# Reshaping a nanobody against zeste

The target was the regulatory protein zeste, from Aphidinae: MTDTKRPRGKNFLESEKEMLIDLIVPHKSIIENIKTDNATNKSKDSIWEQITIDYNTHQQSGIRSISQLKNVYDNLKRVTRKEKSDQKVSYILNTLINFSH

The starting binder was this nanobody: QVQLQESGGGLVQPGGSLRLSCTASESISSLNTMGWYRQISGKERELVARITISEGYTDYSDSVKGRFTITRDNTKNTVYLQMNSLKRGDTAVYYCNAFRVRRGRQADIWGQGTQVTVSS

The predicted pose of the binder on its target:
């Protein structure tokens, strides 16, 4: 049985990356917490679950899993550290990365 | 508060065309997306078309793809839905929607709706 849902593009839109970062910002202290204890991990899991629900309510290029959103976030952090840019996504991420230090 | 005003609904014969307009009370440049949803009588509200304000990327439901076109005019704070080749199944109340998230603050804003009736 083939999936009846038509595929959408797999590439994230820049506007979707911006949306994801804006959804993450209020949770940065938990998401960027380096502790691996059980309470911290449960808090991260709960927050990512909510971010993913909110993202998928307003996505345009396709529904994403928690792991896909985490991967995009990790990639955006890596790319932003290497590139200087006044794009909105880069600006927000630079703020998040600086606080993570 | 951003408010949305729809216009352009009405009665049209099958195969006809209508253009809906949705004007925001403020600049749309701060919004993430605007779009059109519809509610067919007895059914849940469903996506028709969306457009990203920054990029102009469009997304359509399969049922309208190829017949409807969403566009935006940032200078008029307005989004349009050109509806061609209308079918009886397109009869619904059409709602304009705008979405914004900024630093975790989300706003999902709806218009009052405009009736489109496709009937001979």
């Amino acid at each position: 049985m083939t999936d009846t849902k038509r595929p959408r593009g797999k590439n994230f839109l820049e506007s979707e990356k911006e949306m994801l970062i804006d959804l993450i910002v209020p949770h940065k202290s938990i998401i960027e917490n380096i502790k691996t204890d059980n309470a911290t991990n449960k808090s991260k899991d709960s927050i990512w679950e909510q971010i993913t629900i909110d993202y998928n309510t307003h996505q345009q290029s396709g529904i994403r899993s928690i792991s896909q959103l985490k991967n995009v976030y990790d990639n955006l952090k890596r790319v932003t550290r290497k590139e200087k840019s006044d794009q909105k996504v880069s600006y927000i991420l630079n703020t998040l990365i600086n606080f993570s230090h | 508060q951003v408010q949305l005003q729809e216009s352009g609904g009405g009665l049209v014969q099958p195969g006809g065309s209508l253009r809906l307009s949705c004007t925001a009370s403020e600049s749309i440049s701060s919004l993430n997306t605007m779009g059109w949803y519809r509610q067919i009588s007895g059914k849940e509200r469903e996506l028709v078309a969306r457009i990203t304000i920054s990029e102009g990327y469009t997304d359509y439901s399969d049922s309208v793809k190829g017949r409807f076109t969403i566009t935006r005019d940032n200078t008029k704070n307005t989004v349009y839905l050109q509806m061609n080749s209308l079918k009886r199944g397109d009869t619904a109340v059409y709602y304009c929607n705008a979405f914004r998230v900024r630093r975790g603050r989300q706003a999902d804003i709806w218009g009052q709706g405009t009736q489109v009736t496709v009937s001979s």

The site centered on zeste's helical residues S15, M19, D22, L23, D54 and H58, and its Q59–S61 loop. Numbering is sequential along each chain, and every substitution was in the binder. All structures and binding changes described here were computed, not measured.

## R50→K, V101→D and R103→N

Together, R50→K in CDR2 and V101→D and R103→N in CDR3 were predicted to impair binding. R50 and R103 had hydrogen-bonded to zeste, while V101 lay against target M19, D22 and L23. The variant could not be placed reliably. A carboxylate beside target D22 was a plausible liability, though it was not tested alone.

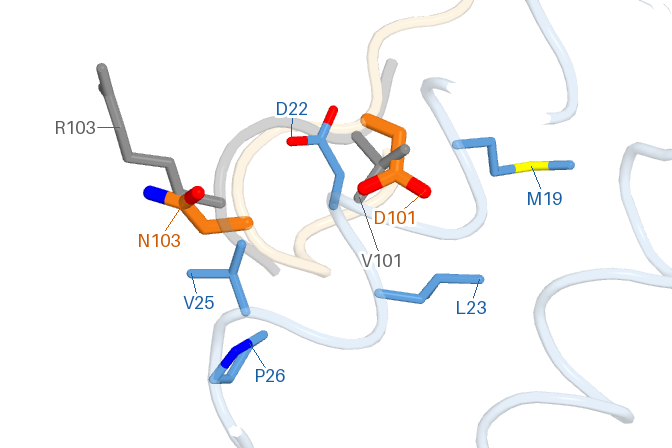
V101→D and R103→N, with old side chains gray, new ones orange, and target residues including M19, D22 and L23 blue. Only one of the repeated predictions is pictured each time, with dashes for its possible hydrogen bonds; the text follows the consensus of the predictions, so the two can differ.

## F99→Y, R103→K and D108→N

The CDR3 substitutions F99→Y, R103→K and D108→N were strongly favored by the calculation, and this variant became the current lead. Y99 kept target H58 but lost target M19, K103 preserved the backbone hydrogen bond to target D22, and N108 still only grazed H58. These contacts did not explain the gain.

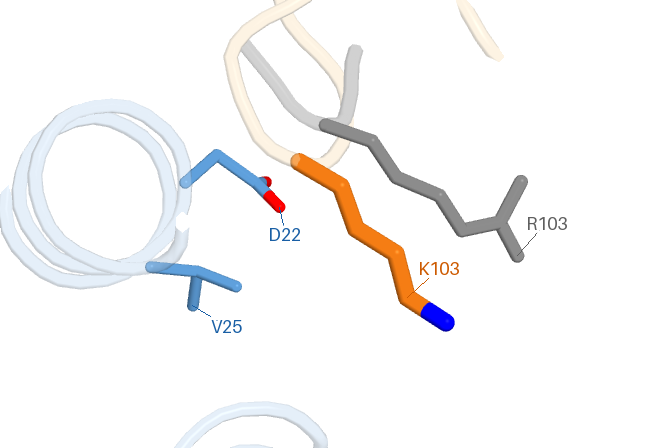
R103→K beside target D22 and V25.

## R102→T

R102→T, in CDR3, was predicted to be very harmful. Arginine had rested against target Y91, whereas threonine merely brushed target D22. The shorter side chain probably lacked the necessary reach, and binder Y99 regaining target M19 did not compensate.

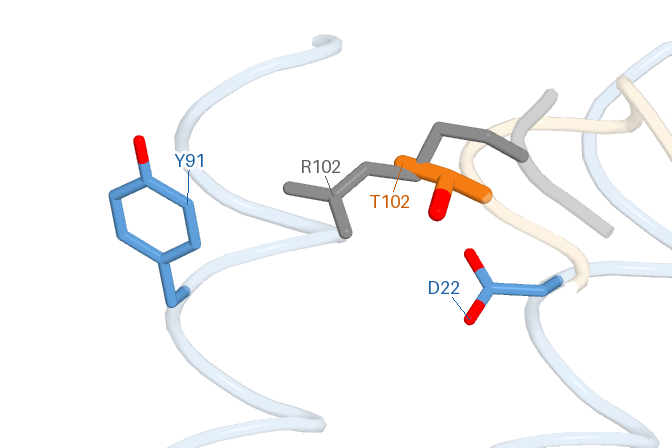
R102→T with target D22 and Y91.

## Q106→R

The calculation strongly disfavored Q106→R in CDR3. Glutamine had leaned on target L23 and hydrogen-bonded to target D54. Arginine might seem a natural partner for that aspartate, but no dependable complex emerged, perhaps because it was too long.

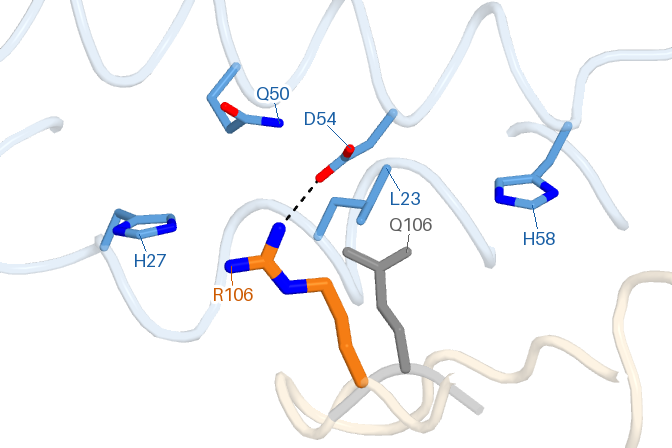
Q106→R near target L23, D54 and H58.

## T52→G

T52→G, in CDR2, was predicted to improve binding and was carried forward. Threonine had sat against target Q60, which glycine hardly reached. Elsewhere, however, binder N32 met target M19, binder T33 met target Q60, and binder Y57 met target S61. Removing a side chain may have let neighboring residues settle closer.

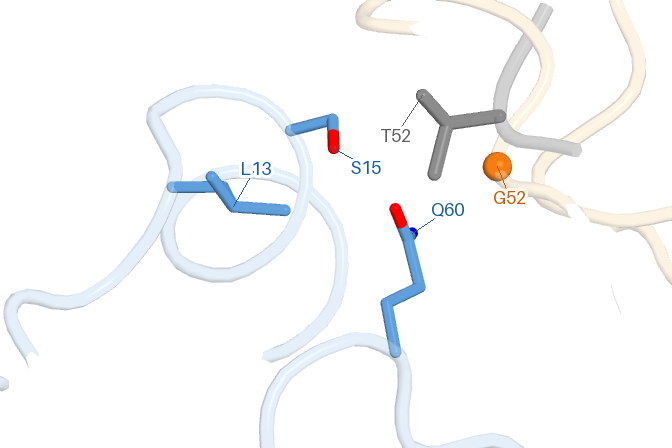
T52→G with target L13, S15 and Q60.

## R50→F, Y57→F and Q106→N

The variant carrying R50→F, Y57→F and Q106→N was far inferior to the current lead by the score. Its placement was uncertain. Phenylalanine could not replace R50's hydrogen bonds to the backbone of target T57 and Q59, Y57 lost its hydroxyl, and asparagine may have fallen short of target D54. Any of these could have mattered.

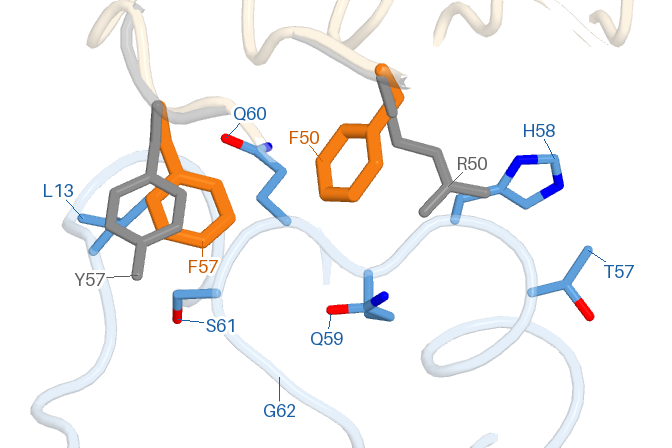
R50→F and Y57→F, overlaid on the earlier pose, near target L13, T57, Q59 and Q60.

## E55→W

E55→W, in CDR2, was predicted to impair binding severely. Glutamate had hydrogen-bonded to the backbone of target E14 and S15 and to the S15 side chain. A carboxylate suits the exposed amides at the start of a helix, and tryptophan cannot accept such bonds, which may explain why no convincing complex formed.

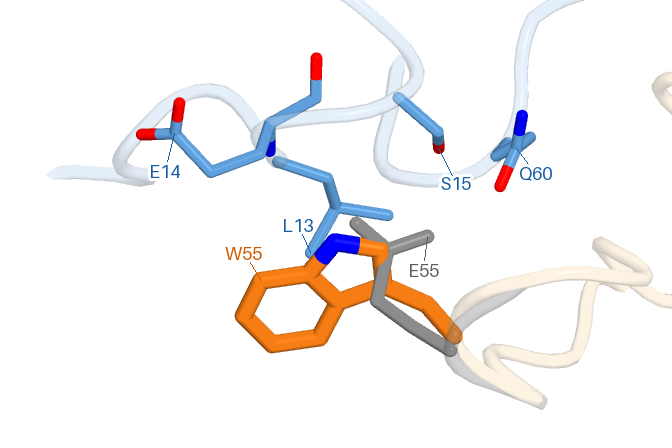
E55→W, overlaid on the earlier pose, beside target L13, E14 and S15.

## G52→N

G52→N was heavily disfavored by the calculation. Unlike glycine, asparagine hydrogen-bonded to target S15 and Q60, and binder R50, Y57 and D59 also gained bonds to Q60. But binder N32, T33 and R50 lost their packing against target M19, Q60 and H58, respectively. The added hydrogen bonds apparently did not repay the lost fit.

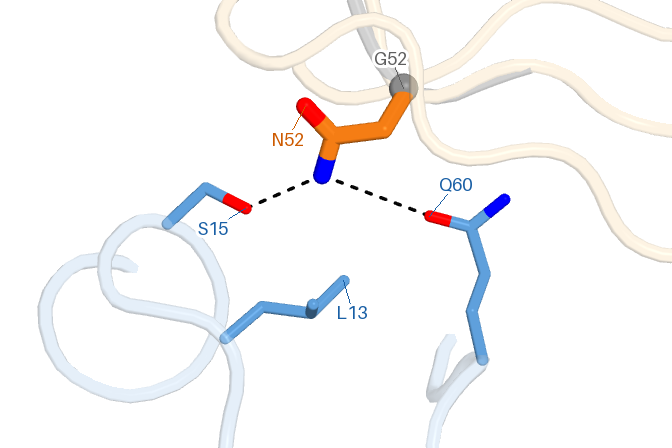
G52→N with target L13, S15 and Q60, the old binder overlaid on the new pose.

## R50→Q, D59→Q and Y99→T

Combining R50→Q, D59→Q and Y99→T was predicted to be very harmful. R50 had bonded to zeste's backbone, D59 to target Q59, and Y99 had covered target M19 and H58. With all of these altered and no trustworthy structure, the blame could not be divided.

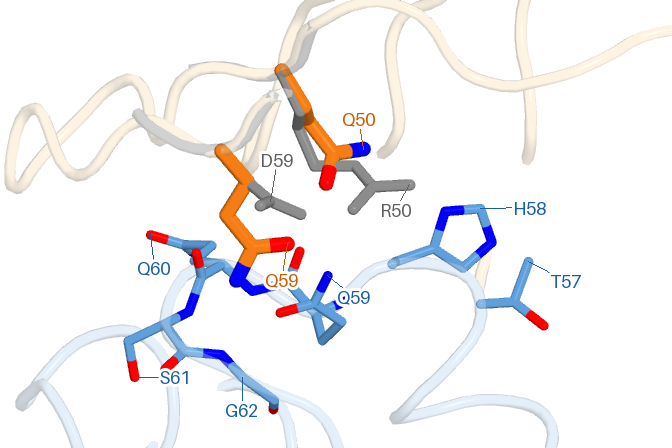
R50→Q and D59→Q, overlaid on the earlier pose, along target T57 to G62.

## N108→R

By the score, N108→R in CDR3 was far inferior. Asparagine had only skimmed target H58, so its contacts offered little explanation, and the variant's position was unresolved. The added bulk or positive charge may have been unwelcome even at this edge.

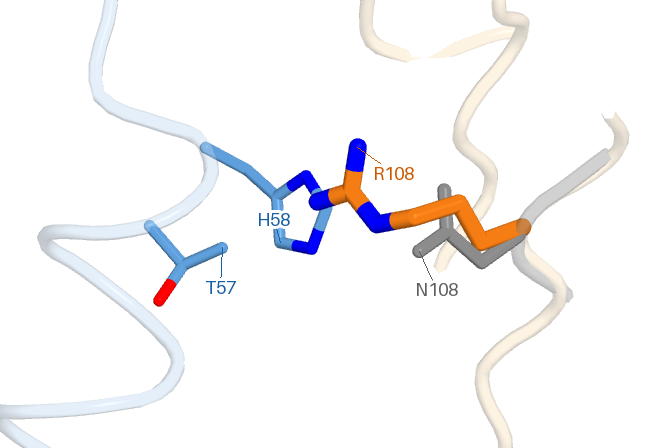
N108→R, overlaid on the earlier pose, near target T57 and H58.

## Y99→F

Y99→F, which restored the starting residue, was predicted to impair binding greatly. The ring kept target H58 but left target M19. Binder N32 also lost M19, binder Q106 lost target L23, and binder R102 lost the salt bridge it had by then formed with target D22. This single change suggested that tyrosine had contributed to the earlier gain, perhaps by positioning CDR3.

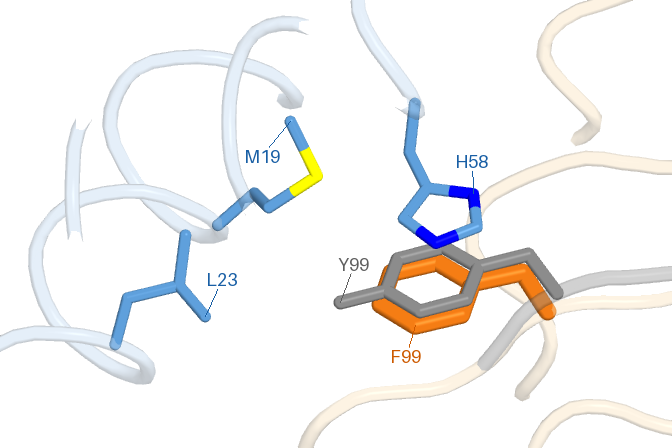
Y99→F among target M19, L23 and H58.

## V101→Y, R102→Y and G104→D

The calculation strongly disfavored V101→Y, R102→Y and G104→D together. All three CDR3 positions had engaged target D22, through packing, a salt bridge and a backbone hydrogen bond, respectively. No reliable arrangement was found, leaving crowding and charge repulsion as possible causes.

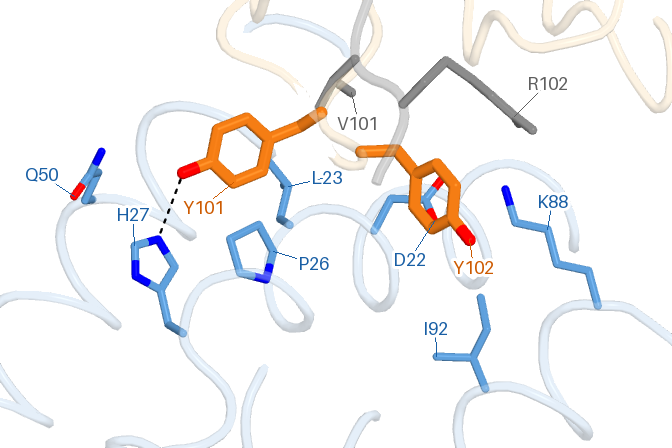
V101→Y and R102→Y near target D22, L23, P26 and K88.

## D59→N

D59→N, in CDR2, was predicted to be helpful and joined the current lead. Asparagine kept the hydrogen bond to target Q59 and added one to the backbone of target Q60, plausibly because an amide can donate as well as accept. Meanwhile, binder R102 traded its salt bridge with target D22 for contact with target Y91.

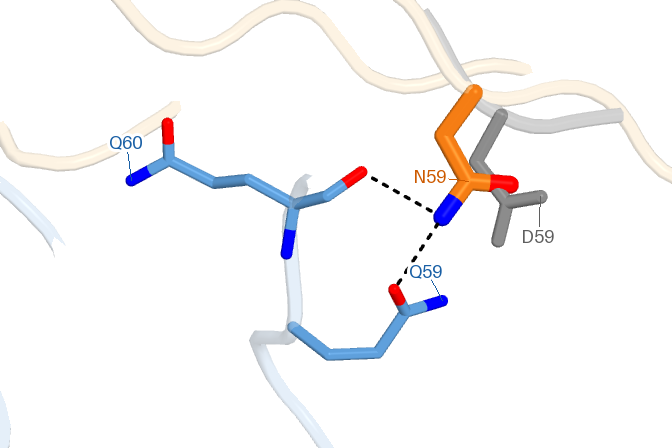
D59→N beside target Q59 and Q60.

## V101→G

V101→G was far inferior by the score. Valine had nestled against target M19, D22 and L23, while glycine scarcely reached D22. Binder G104 also lost its backbone bond to D22, and binder Q106 its contact with L23. Valine seemed both to cover a hydrophobic patch and to brace the loop.

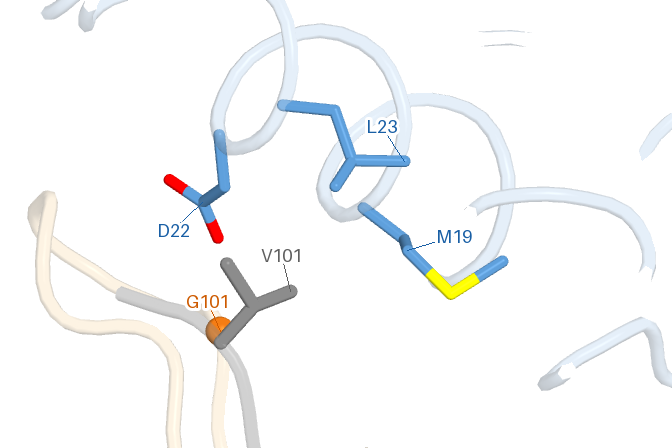
V101→G with target M19, D22 and L23.

## G52→N alongside N59

G52→N, now in a binder carrying N59, was disfavored by the calculation. Asparagine again bonded to target S15 and Q60, but binder N32 and Y99 lost target M19, and binder E55 lost its bond to the backbone of target E14. As before, filling this space appeared to disturb contacts elsewhere.

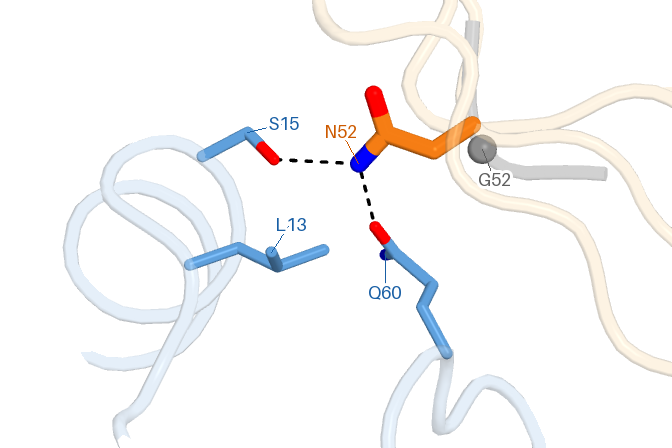
G52→N beside target L13, S15 and Q60.

## Y99→H

Y99→H was predicted to be very harmful. Tyrosine had spanned target M19 and H58, and the histidine variant could not be seated with any certainty. Its smaller, more polar ring was presumably a poor replacement on that surface.

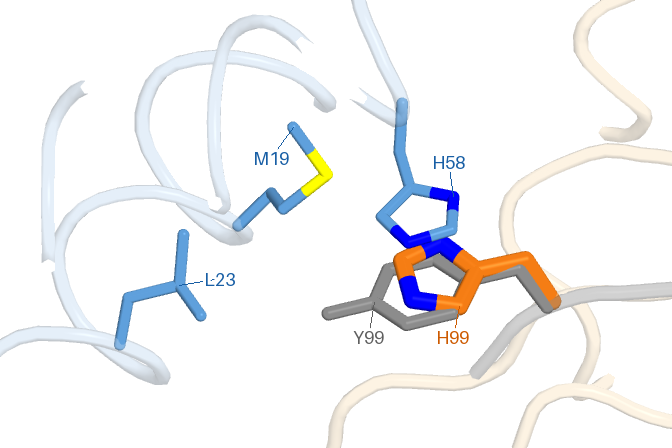
Y99→H, overlaid on the earlier pose, near target M19, L23 and H58.

## G104→F

G104→F was predicted to impair binding. Phenylalanine reached target V25 and P26, but glycine's backbone bond to target D22 disappeared, as did binder Q106's contact with target L23. Glycine may have permitted a loop shape worth more than the new hydrophobic contact.

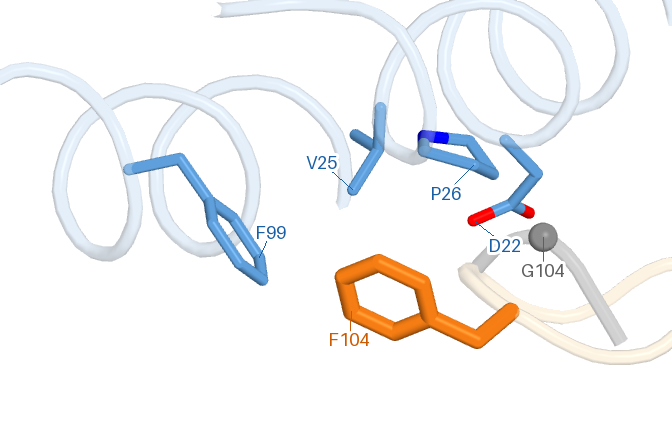
G104→F beside target D22, V25 and P26.

## Y99→W, R102→Y and G104→Y

Y99→W, R102→Y and G104→Y together were strongly disfavored by the calculation. Tryptophan retained target M19 and H58 and added a hydrogen bond to H58. However, Y102 lost target Y91, Y104 exchanged target D22 for V25 and P26, and binder K103 and N32 lost target D22 and M19, respectively. Tryptophan's own effect therefore remained unknown.

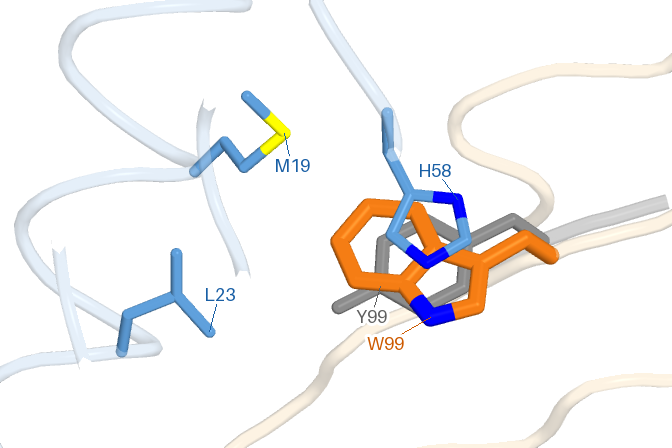
Y99→W among target M19, L23 and H58.

## The resulting design

The best design overall carried T52→G, D59→N, F99→Y, R103→K and D108→N. It was far superior to the start by the score, and its interface was predicted with confidence.

Its sequence was: QVQLQESGGGLVQPGGSLRLSCTASESISSLNTMGWYRQISGKERELVARIGISEGYTNYSDSVKGRFTITRDNTKNTVYLQMNSLKRGDTAVYYCNAYRVRKGRQANIWGQGTQVTVSS

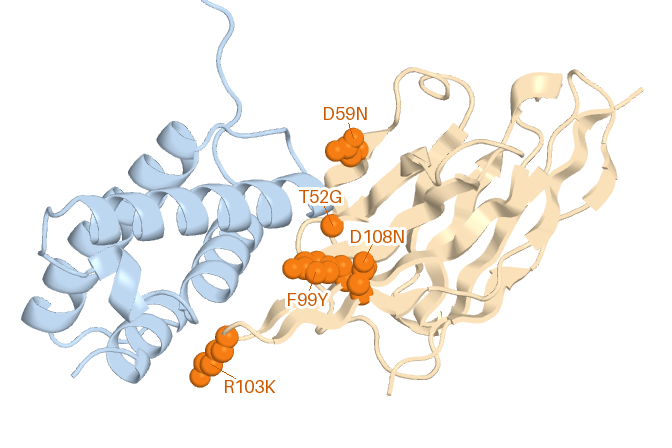
The whole final complex, with zeste pale blue, the binder pale orange, and side chains differing from the start as orange spheres.

## What zeste wanted from a binder

In CDR2, the predictions favored polar side chains that reached zeste's backbone: E55 at target E14 and S15, R50 at target T57 and Q59, and N59 at target Q60. Binder Y57 added an aromatic surface against target K10, L13, Q60 and S61, although neither it nor R50 was changed alone. At binder position 52, glycine was preferred to threonine or asparagine.

In CDR3, they favored tyrosine at 99 and valine at 101 over the patch formed by target M19, L23 and H58. Around these sat a long arginine at 102 near target Y91, the backbones of K103 and G104 against target D22, and glutamine at 106 reaching target D54.

The predictions argued against bulky residues at binder positions 55 and 104, arginine at 106 or 108, phenylalanine or histidine at 99, and trimming 101 or 102. Above all, they favored preserving the fit around target M19 and D22 over adding new contacts at its expense.